Scientist: The binder covers a largely helical face of ribonuclease P protein component 4 from Archaeoglobales, where arginines and lysines lie among hydrophobic side chains.

The target is: MLKRDKKLEKKIARERIVLLMERAFKTDDSDLSRRYVELAMKISSKYRVRIPKEYRNTFCRKCYTPFKSENVKIRLLRGVKTIECLVCGYKKRIPYKLRDIS

The starting 80-residue minibinder is: SNLSERGQELLDMITDGIADLKSGKLSGDMALEKQPEMYDDIYELELDGDEDDKAMVPEFKELLNEYMDAAEKAYIKENQ

Here is the predicted structure of the unmutated complex.
């Protein structure tokens, strides 16, 4: 059995994730876009690599829908940002501070 | 330029897959299911292939991107 290079393995996994997320946001087909996000999440879990920072909170963690203006609602109230998926109703709440948005 | 037998088999599999997607022999759904195997094959060559195989990894990634483009087009056509 050959020795595996975990650094290279994670690098390749990150490359796959970026490419799949790019396709997810490019396609107009909603089923295909969710399938790409699902594949990216499976790679993230299998190789224990985080979704790149630029894609965090850009899709629903429950139904894998990539967010666009028509399918997401964002509210700011009392230091909490609420991201609501309008496709499945899932809400994610993120604390925020004014200095985090400057 | 002298791919190993593993490298040549991967090249043939991706290029045949692209052709089969364009001709309709391979559906977009089936192609998306096969894609993890092709990605894993590229990874294995990058990890423990010979120097000719490793030098071809960028080309294999580009071909896999073409495969994904063809699979996407086939998927959309099939579900219209």
């Amino acid at each position: 059995m050959l020795k595996r290079d975990k650094k290279l393995e994670k690098k390749i996994a990150r490359e796959r994730i970026v490419l799949l997320m790019e396709r997810a946001f490019k396609t107009d087909d909603s089923d295909l876009s969710r399938r790409y996000v699902e594949l990216a999440m499976k790679i993230s879990s299998k190789y224990r690599v985080r979704i790149p920072k630029e894609y965090r909170n850009t899709f629903c963690r429950k139904c894998y829908t990539p967010f666009k203006s028509e399918n997401v609602k964002i509210r700011l109230l009392r230091g909490v940002k609420t991201i609501e998926c309008l496709v499945c109703g899932y809400k994610k709440r993120i604390p925020y501070k004014l200095r985090d948005i400057s | 330029s002298n791919l190993s037998e593993r490298g040549q088999e991967l090249l043939d599999m991706i290029t045949d897959g692209i052709a089969d997607l364009k001709s309709g022999k391979l559906s977009g759904d089936m192609a998306l299911e096969k894609q993890p195997e092709m990605y894993d094959d590229i990874y294995e060559l990058e990890l423990d292939g010979d120097e000719d195989d490793k030098a071809m990894v960028p080309e294999f990634k580009e071909l896999l991107n073409e495969y994904m483009d063809a699979a996407e087009k086939a998927y959309i056509k099939e579900n219209q």

Colleague: Its second and third helices meet that face. Every structure and binding effect here is computed, and none of these binders has been made or measured. Each step mutates the parent, the best binder so far, and is compared with it.

Scientist: The first step combines E33L and M68I. In helix 2, E33 grazes the target's R35; in helix 3, M68 rests against the target's R23 and Y36. What happens?

Colleague: The pair is predicted to bind worse, so the parent stays. The model cannot place this variant reliably, and neither mutation can be blamed individually.

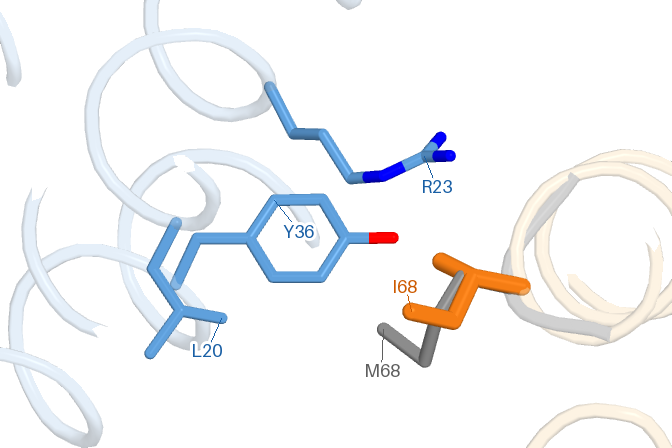
M68I near target L20, R23 and Y36, with the old side chain gray, the new one orange and target residues blue. Only one of the repeated predictions is pictured each time, with dashes for its possible hydrogen bonds; the text goes by what most predictions agree on, which may be fewer bonds.

Scientist: Next come D48E and E72D. D48, in helix 2, touches target L2. E72, in helix 3, forms a salt bridge with target R23, contacts L32 and hydrogen-bonds to Y36.

Colleague: This variant is predicted to bind better and becomes the parent. E48 only brushes L2, while D72 keeps the glutamate's interactions and also lies against Y36. The shorter acid may fit more snugly, though the mutations share the credit.

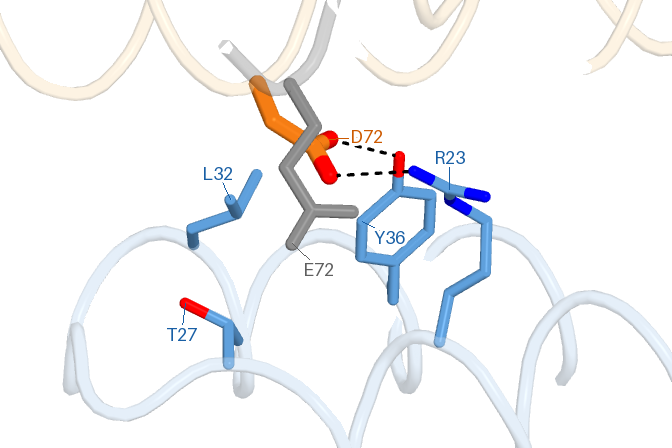
E72D with target R23, T27, L32 and Y36.

Scientist: What about M68Q alone, replacing the methionine against target R23 and Y36?

Colleague: It is predicted to bind far worse, with no dependable bound arrangement, and is dropped. Glutamine has a similar reach but a polar tip, so this spot probably favors a nonpolar chain.

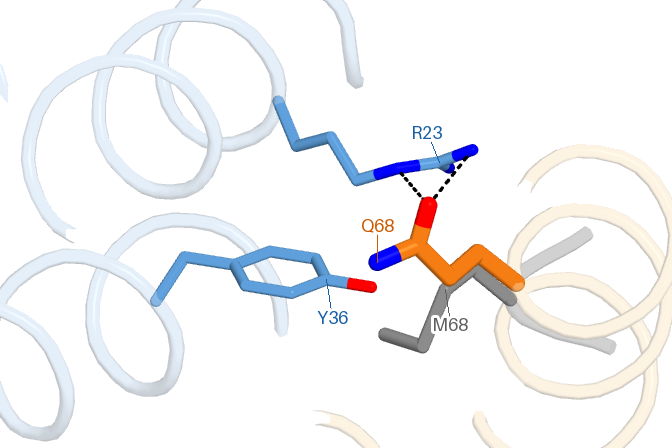
M68Q beside target R23 and Y36.

Scientist: Now E33W with D72Y. In this parent E33 pairs with target R35 and K42, while D72 engages R23, L32 and Y36.

Colleague: That combination is predicted to bind far worse, and its placement is uncertain. Bulky rings replace acids that faced positive charges, and either could be responsible. Both acids stay.

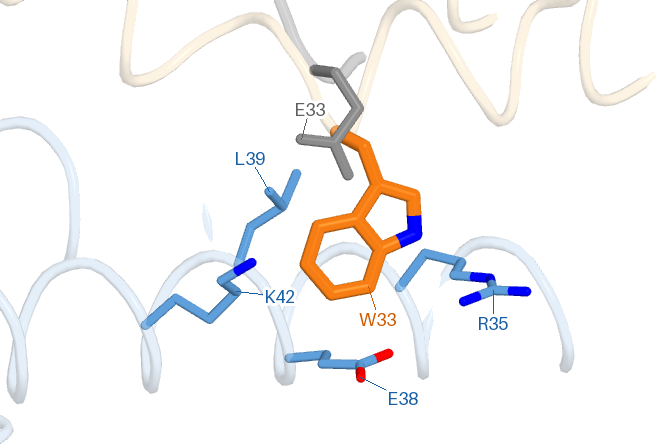
E33W among target R35, E38, L39 and K42.

Scientist: E44Y changes a helix 2 glutamate that currently touches the target's M1. How does it fare?

Colleague: The tyrosine is predicted to bind better and is carried forward. It lies against target R4, L8 and I12 and hydrogen-bonds to R4. Its ring likely covers hydrophobic surface that glutamate leaves unused.

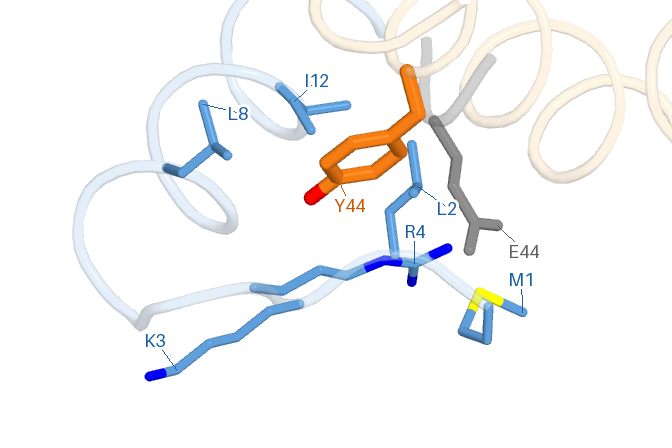
E44Y with target M1, L2, K3, R4, L8 and I12.

Scientist: And D69Y? That helix 3 aspartate forms salt bridges with target R23 and K26.

Colleague: Here the variant is predicted to bind far worse, so D69 remains. No trustworthy complex emerges. Tyrosine cannot balance those positive charges, and its bulk may add to the problem.

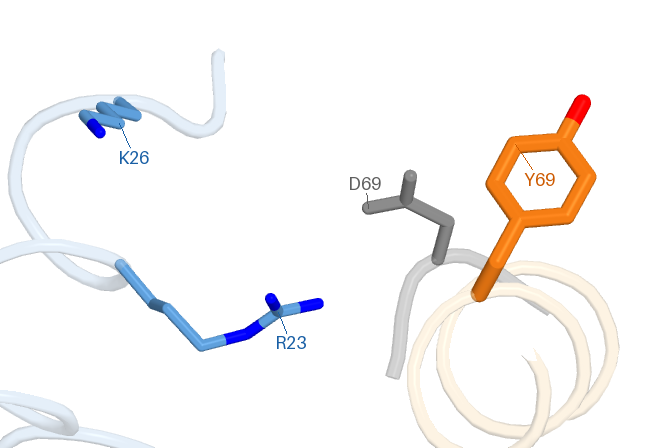
D69Y facing target R23 and K26.

Scientist: Q35N shortens a helix 2 side chain that just reaches target L19 and L20.

Colleague: It is predicted to bind about as well as the parent, which is retained. Asparagine skims target L20 and Y36. Both amides make only glancing contact, which may explain the indifference.

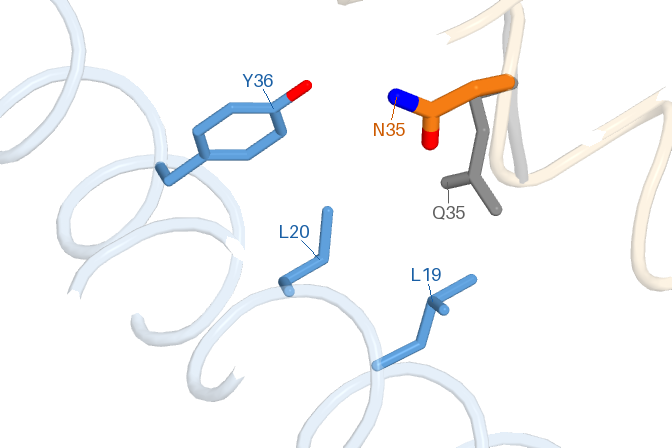
Q35N near target L19, L20 and Y36.

Scientist: What does D40S do? In helix 2, D40 lies against target R16 and forms a salt bridge with it.

Colleague: Serine is predicted to bind better, giving a new parent. It loses the salt bridge and only brushes target I12, so the contacts don't explain the gain. Burying a charge has a cost, and perhaps this bridge does not repay it.

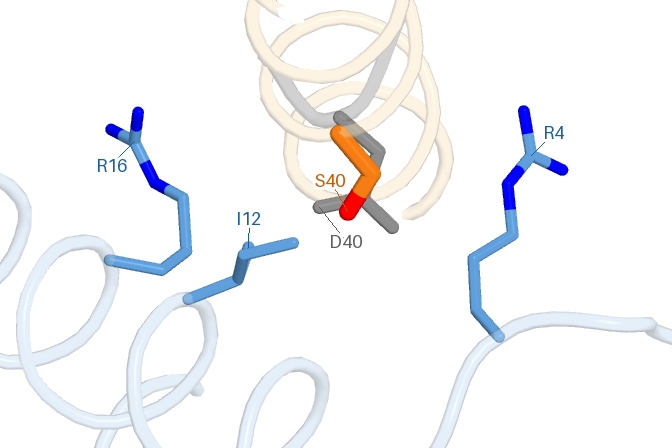
D40S with target R4, I12 and R16.

Scientist: Then E33L by itself, where the glutamate bridges to target R35 and K42.

Colleague: This one is predicted to bind far worse and is set aside. Leucine makes only faint contact with target R35 and L39. With the mutation isolated, the lost charge pairing is the likely cause.

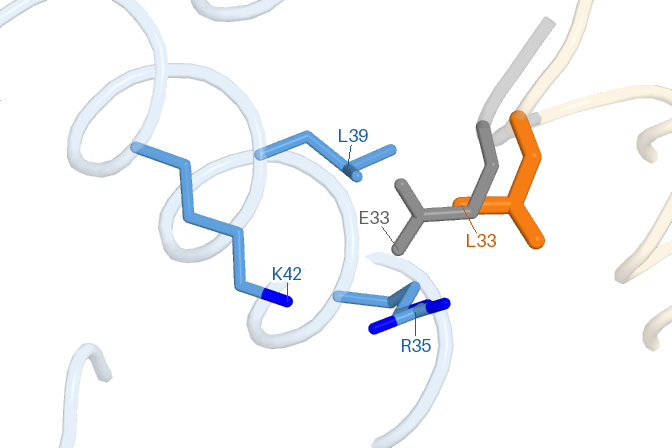
E33L beside target R35, L39 and K42.

Scientist: How about R6W with M68H? The binder's R6, in helix 1, has no lasting target contact, and M68 still meets target R23 and Y36.

Colleague: Together they are predicted to bind far worse, and the model settles on no convincing complex. A polar ring at 68 may be unwelcome, echoing glutamine, but the tryptophan could contribute too. Neither is kept.

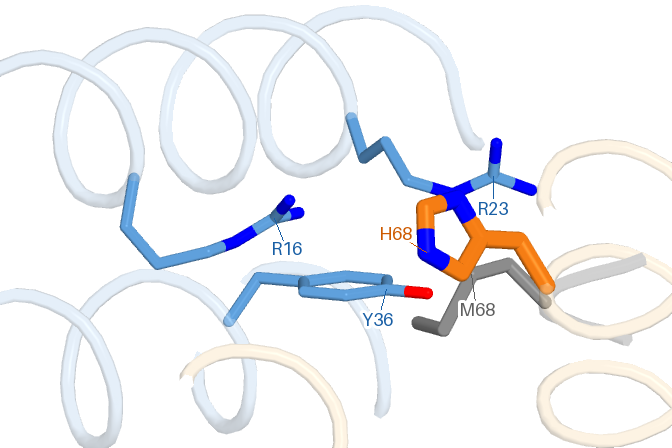
M68H, laid onto the parent's pose, with target R16, R23 and Y36.

Scientist: Next is E48M with D72N. E48 now makes no persistent target contact; D72 holds target R23, L32 and Y36.

Colleague: The result is predicted to bind far worse, without a reliable placement, so the parent stands. Asparagine preserves aspartate's size but removes its charge. That points toward the R23 salt bridge, although E48M cannot be excluded.

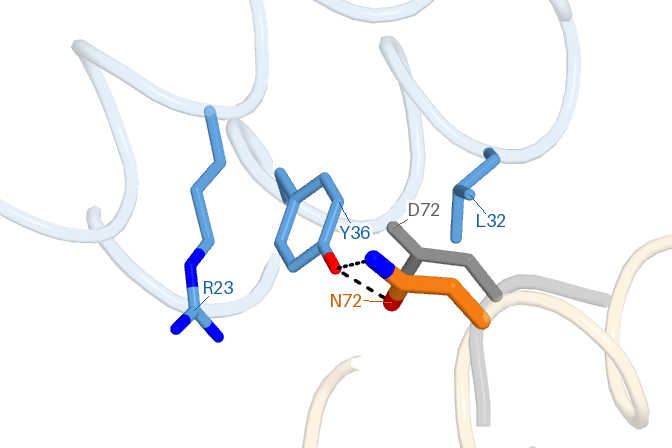
D72N with target R23, L32 and Y36.

Scientist: Y75W enlarges a helix 3 ring that sits against target D31, L32 and R35.

Colleague: Tryptophan is predicted to bind worse, so tyrosine stays. It touches the same residues, and the binder's L47 even gains contact with target L8. The contacts leave the decline unexplained.

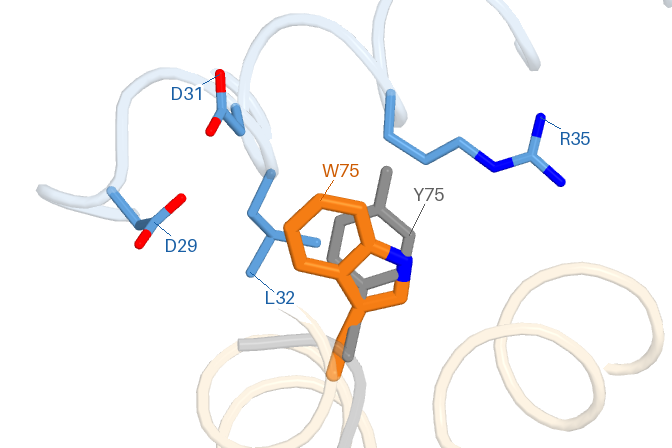
Y75W near target D29, D31, L32 and R35.

Scientist: What about Y44D, replacing the ring against target R4, L8 and I12?

Colleague: Aspartate is predicted to bind worse and is not adopted. It forms a salt bridge with R4 but gives up L8 and I12, and the binder's P36 loses contact with target I43. Charge pairing apparently cannot replace the hydrophobic coverage.

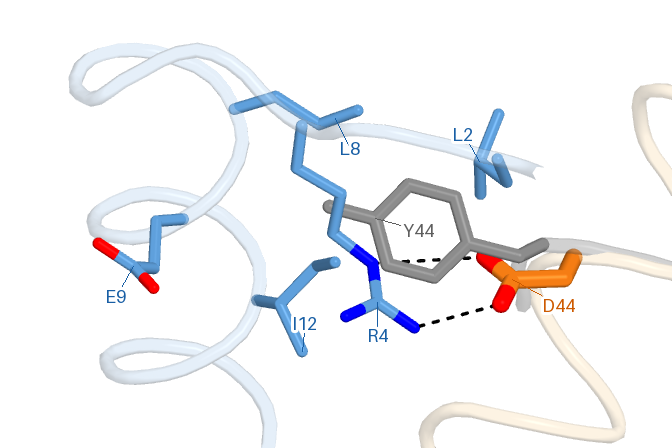
Y44D with target L2, R4, L8, E9 and I12.

Scientist: And Y44E, putting the original glutamate in place of that ring on target R4, L8 and I12?

Colleague: The reversion is also predicted to bind worse. Glutamate finds no stable partner on the target. Both acids leave L8 and I12 without the ring, which supports the hydrophobic explanation, and Y44 remains.

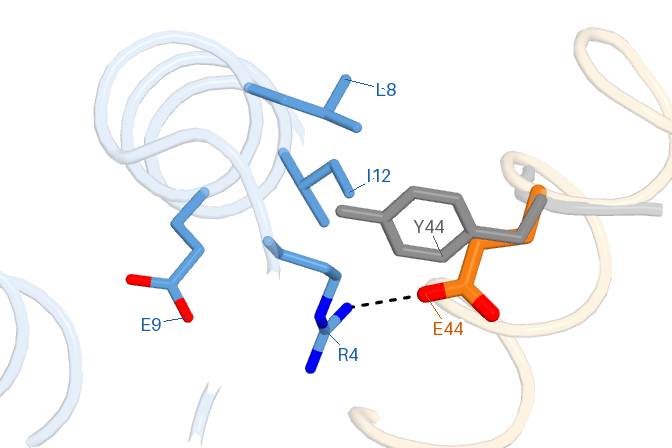
Y44E with target R4, L8, E9 and I12.

Scientist: Now R6Y with M68L. The binder's R6 has no regular partner on the target, while M68 contacts target R23 and Y36.

Colleague: This pairing is predicted to bind worse and is discarded. Y6 makes no lasting contact either, and L68 keeps R23 but misses Y36. The binder's Y39 also loses target I12, and its Y43 loses target L8. Methionine's flexible, unbranched shape may matter, though leucine's effect is not isolated.

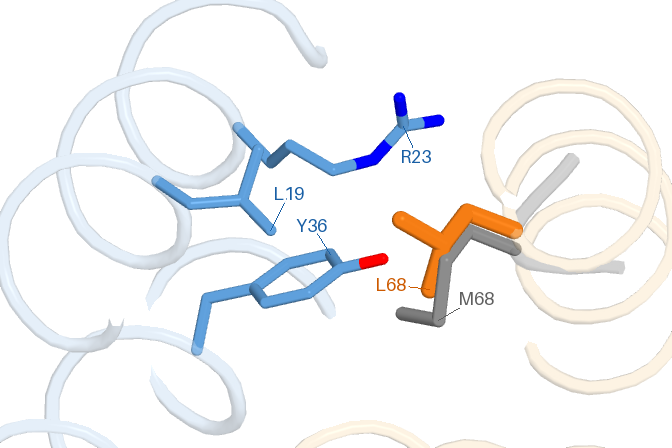
M68L beside target L19, R23 and Y36.

Scientist: D72V replaces the aspartate that pairs with target R23, touches L32 and hydrogen-bonds to Y36. What follows?

Colleague: Valine is predicted to bind far worse, and its position on the target is unresolved. It can supply neither the salt bridge nor the hydrogen bond. This single mutation strengthens the case for an acid here, and D72 stays.

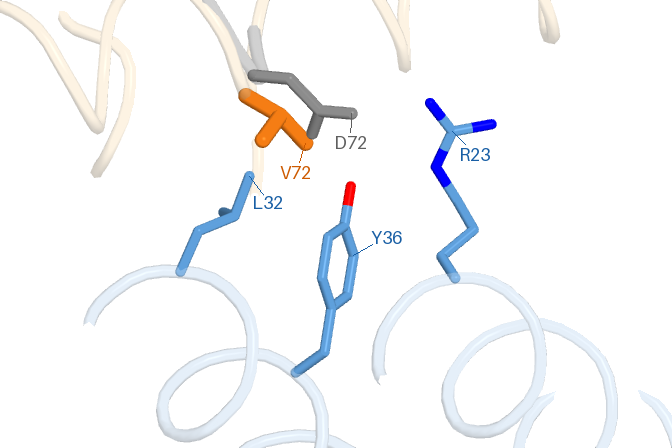
D72V, laid onto the parent's pose, with target R23, L32 and Y36.

Scientist: Consider E37D with Y43R, both in helix 2. E37 has no consistent target contact. Y43 lies against target L8 and I12 and hydrogen-bonds to K11.

Colleague: The double mutant is predicted to bind better and becomes the parent. D37 forms a salt bridge with target R16. R43 keeps contact with I12 and pairs with target E15, despite sitting near the positive K11. The binder's L47 also picks up target L8. The new charge pairs plausibly help, but their shares cannot be separated.

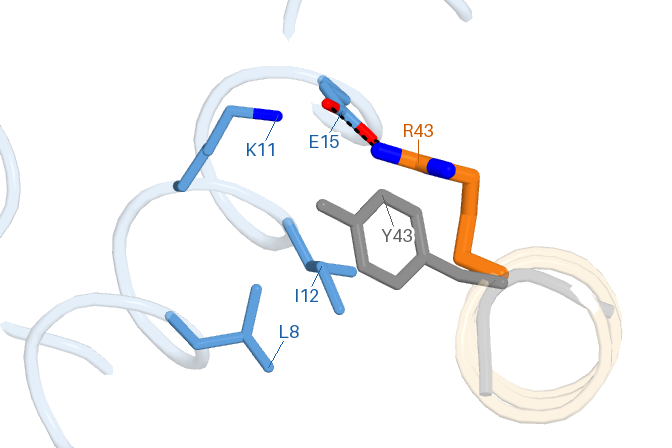
Y43R with target L8, K11, I12 and E15.

Scientist: Which design is best overall?

Colleague: That last one, carrying E37D, D40S, Y43R, E44Y, D48E and E72D. It is predicted to bind far better than the start, with a confidently modelled interface in which its S40 now hydrogen-bonds to target R16.

Its sequence is: SNLSERGQELLDMITDGIADLKSGKLSGDMALEKQPDMYSDIRYLELEGDEDDKAMVPEFKELLNEYMDAADKAYIKENQ

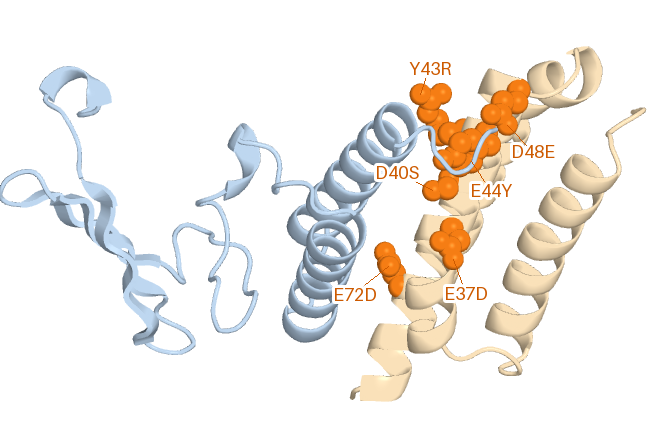
The whole final complex, with the target pale blue, the binder pale orange and side chains that differ from the start as orange spheres.

Scientist: So what does this target want from a binder?

Colleague: The predictions favor acids facing its positive residues: binder E33 at target R35 and K42, and binder D69 and D72 at target R23, with D72 also hydrogen-bonding to Y36. Between helices of the two proteins, nonpolar contacts matter too: methionine at 68 against target R23 and Y36, tyrosine at 75 over target L32, and tyrosine at 44 over target L8 and I12.

Around target E15 and R16, they favor a small serine at 40 and, as a pair, D37 and R43. The binder's Y39 also spans this patch, and its D29 pairs with target R35, though neither is varied.

They argue against uncharged replacements at 33, 69 and 72, polar or perhaps branched side chains at 68, tryptophan at 75 and acids at 44. A salt bridge alone is no guarantee: at 40 and 44, a neutral side chain is predicted to bind better than an acid that makes one.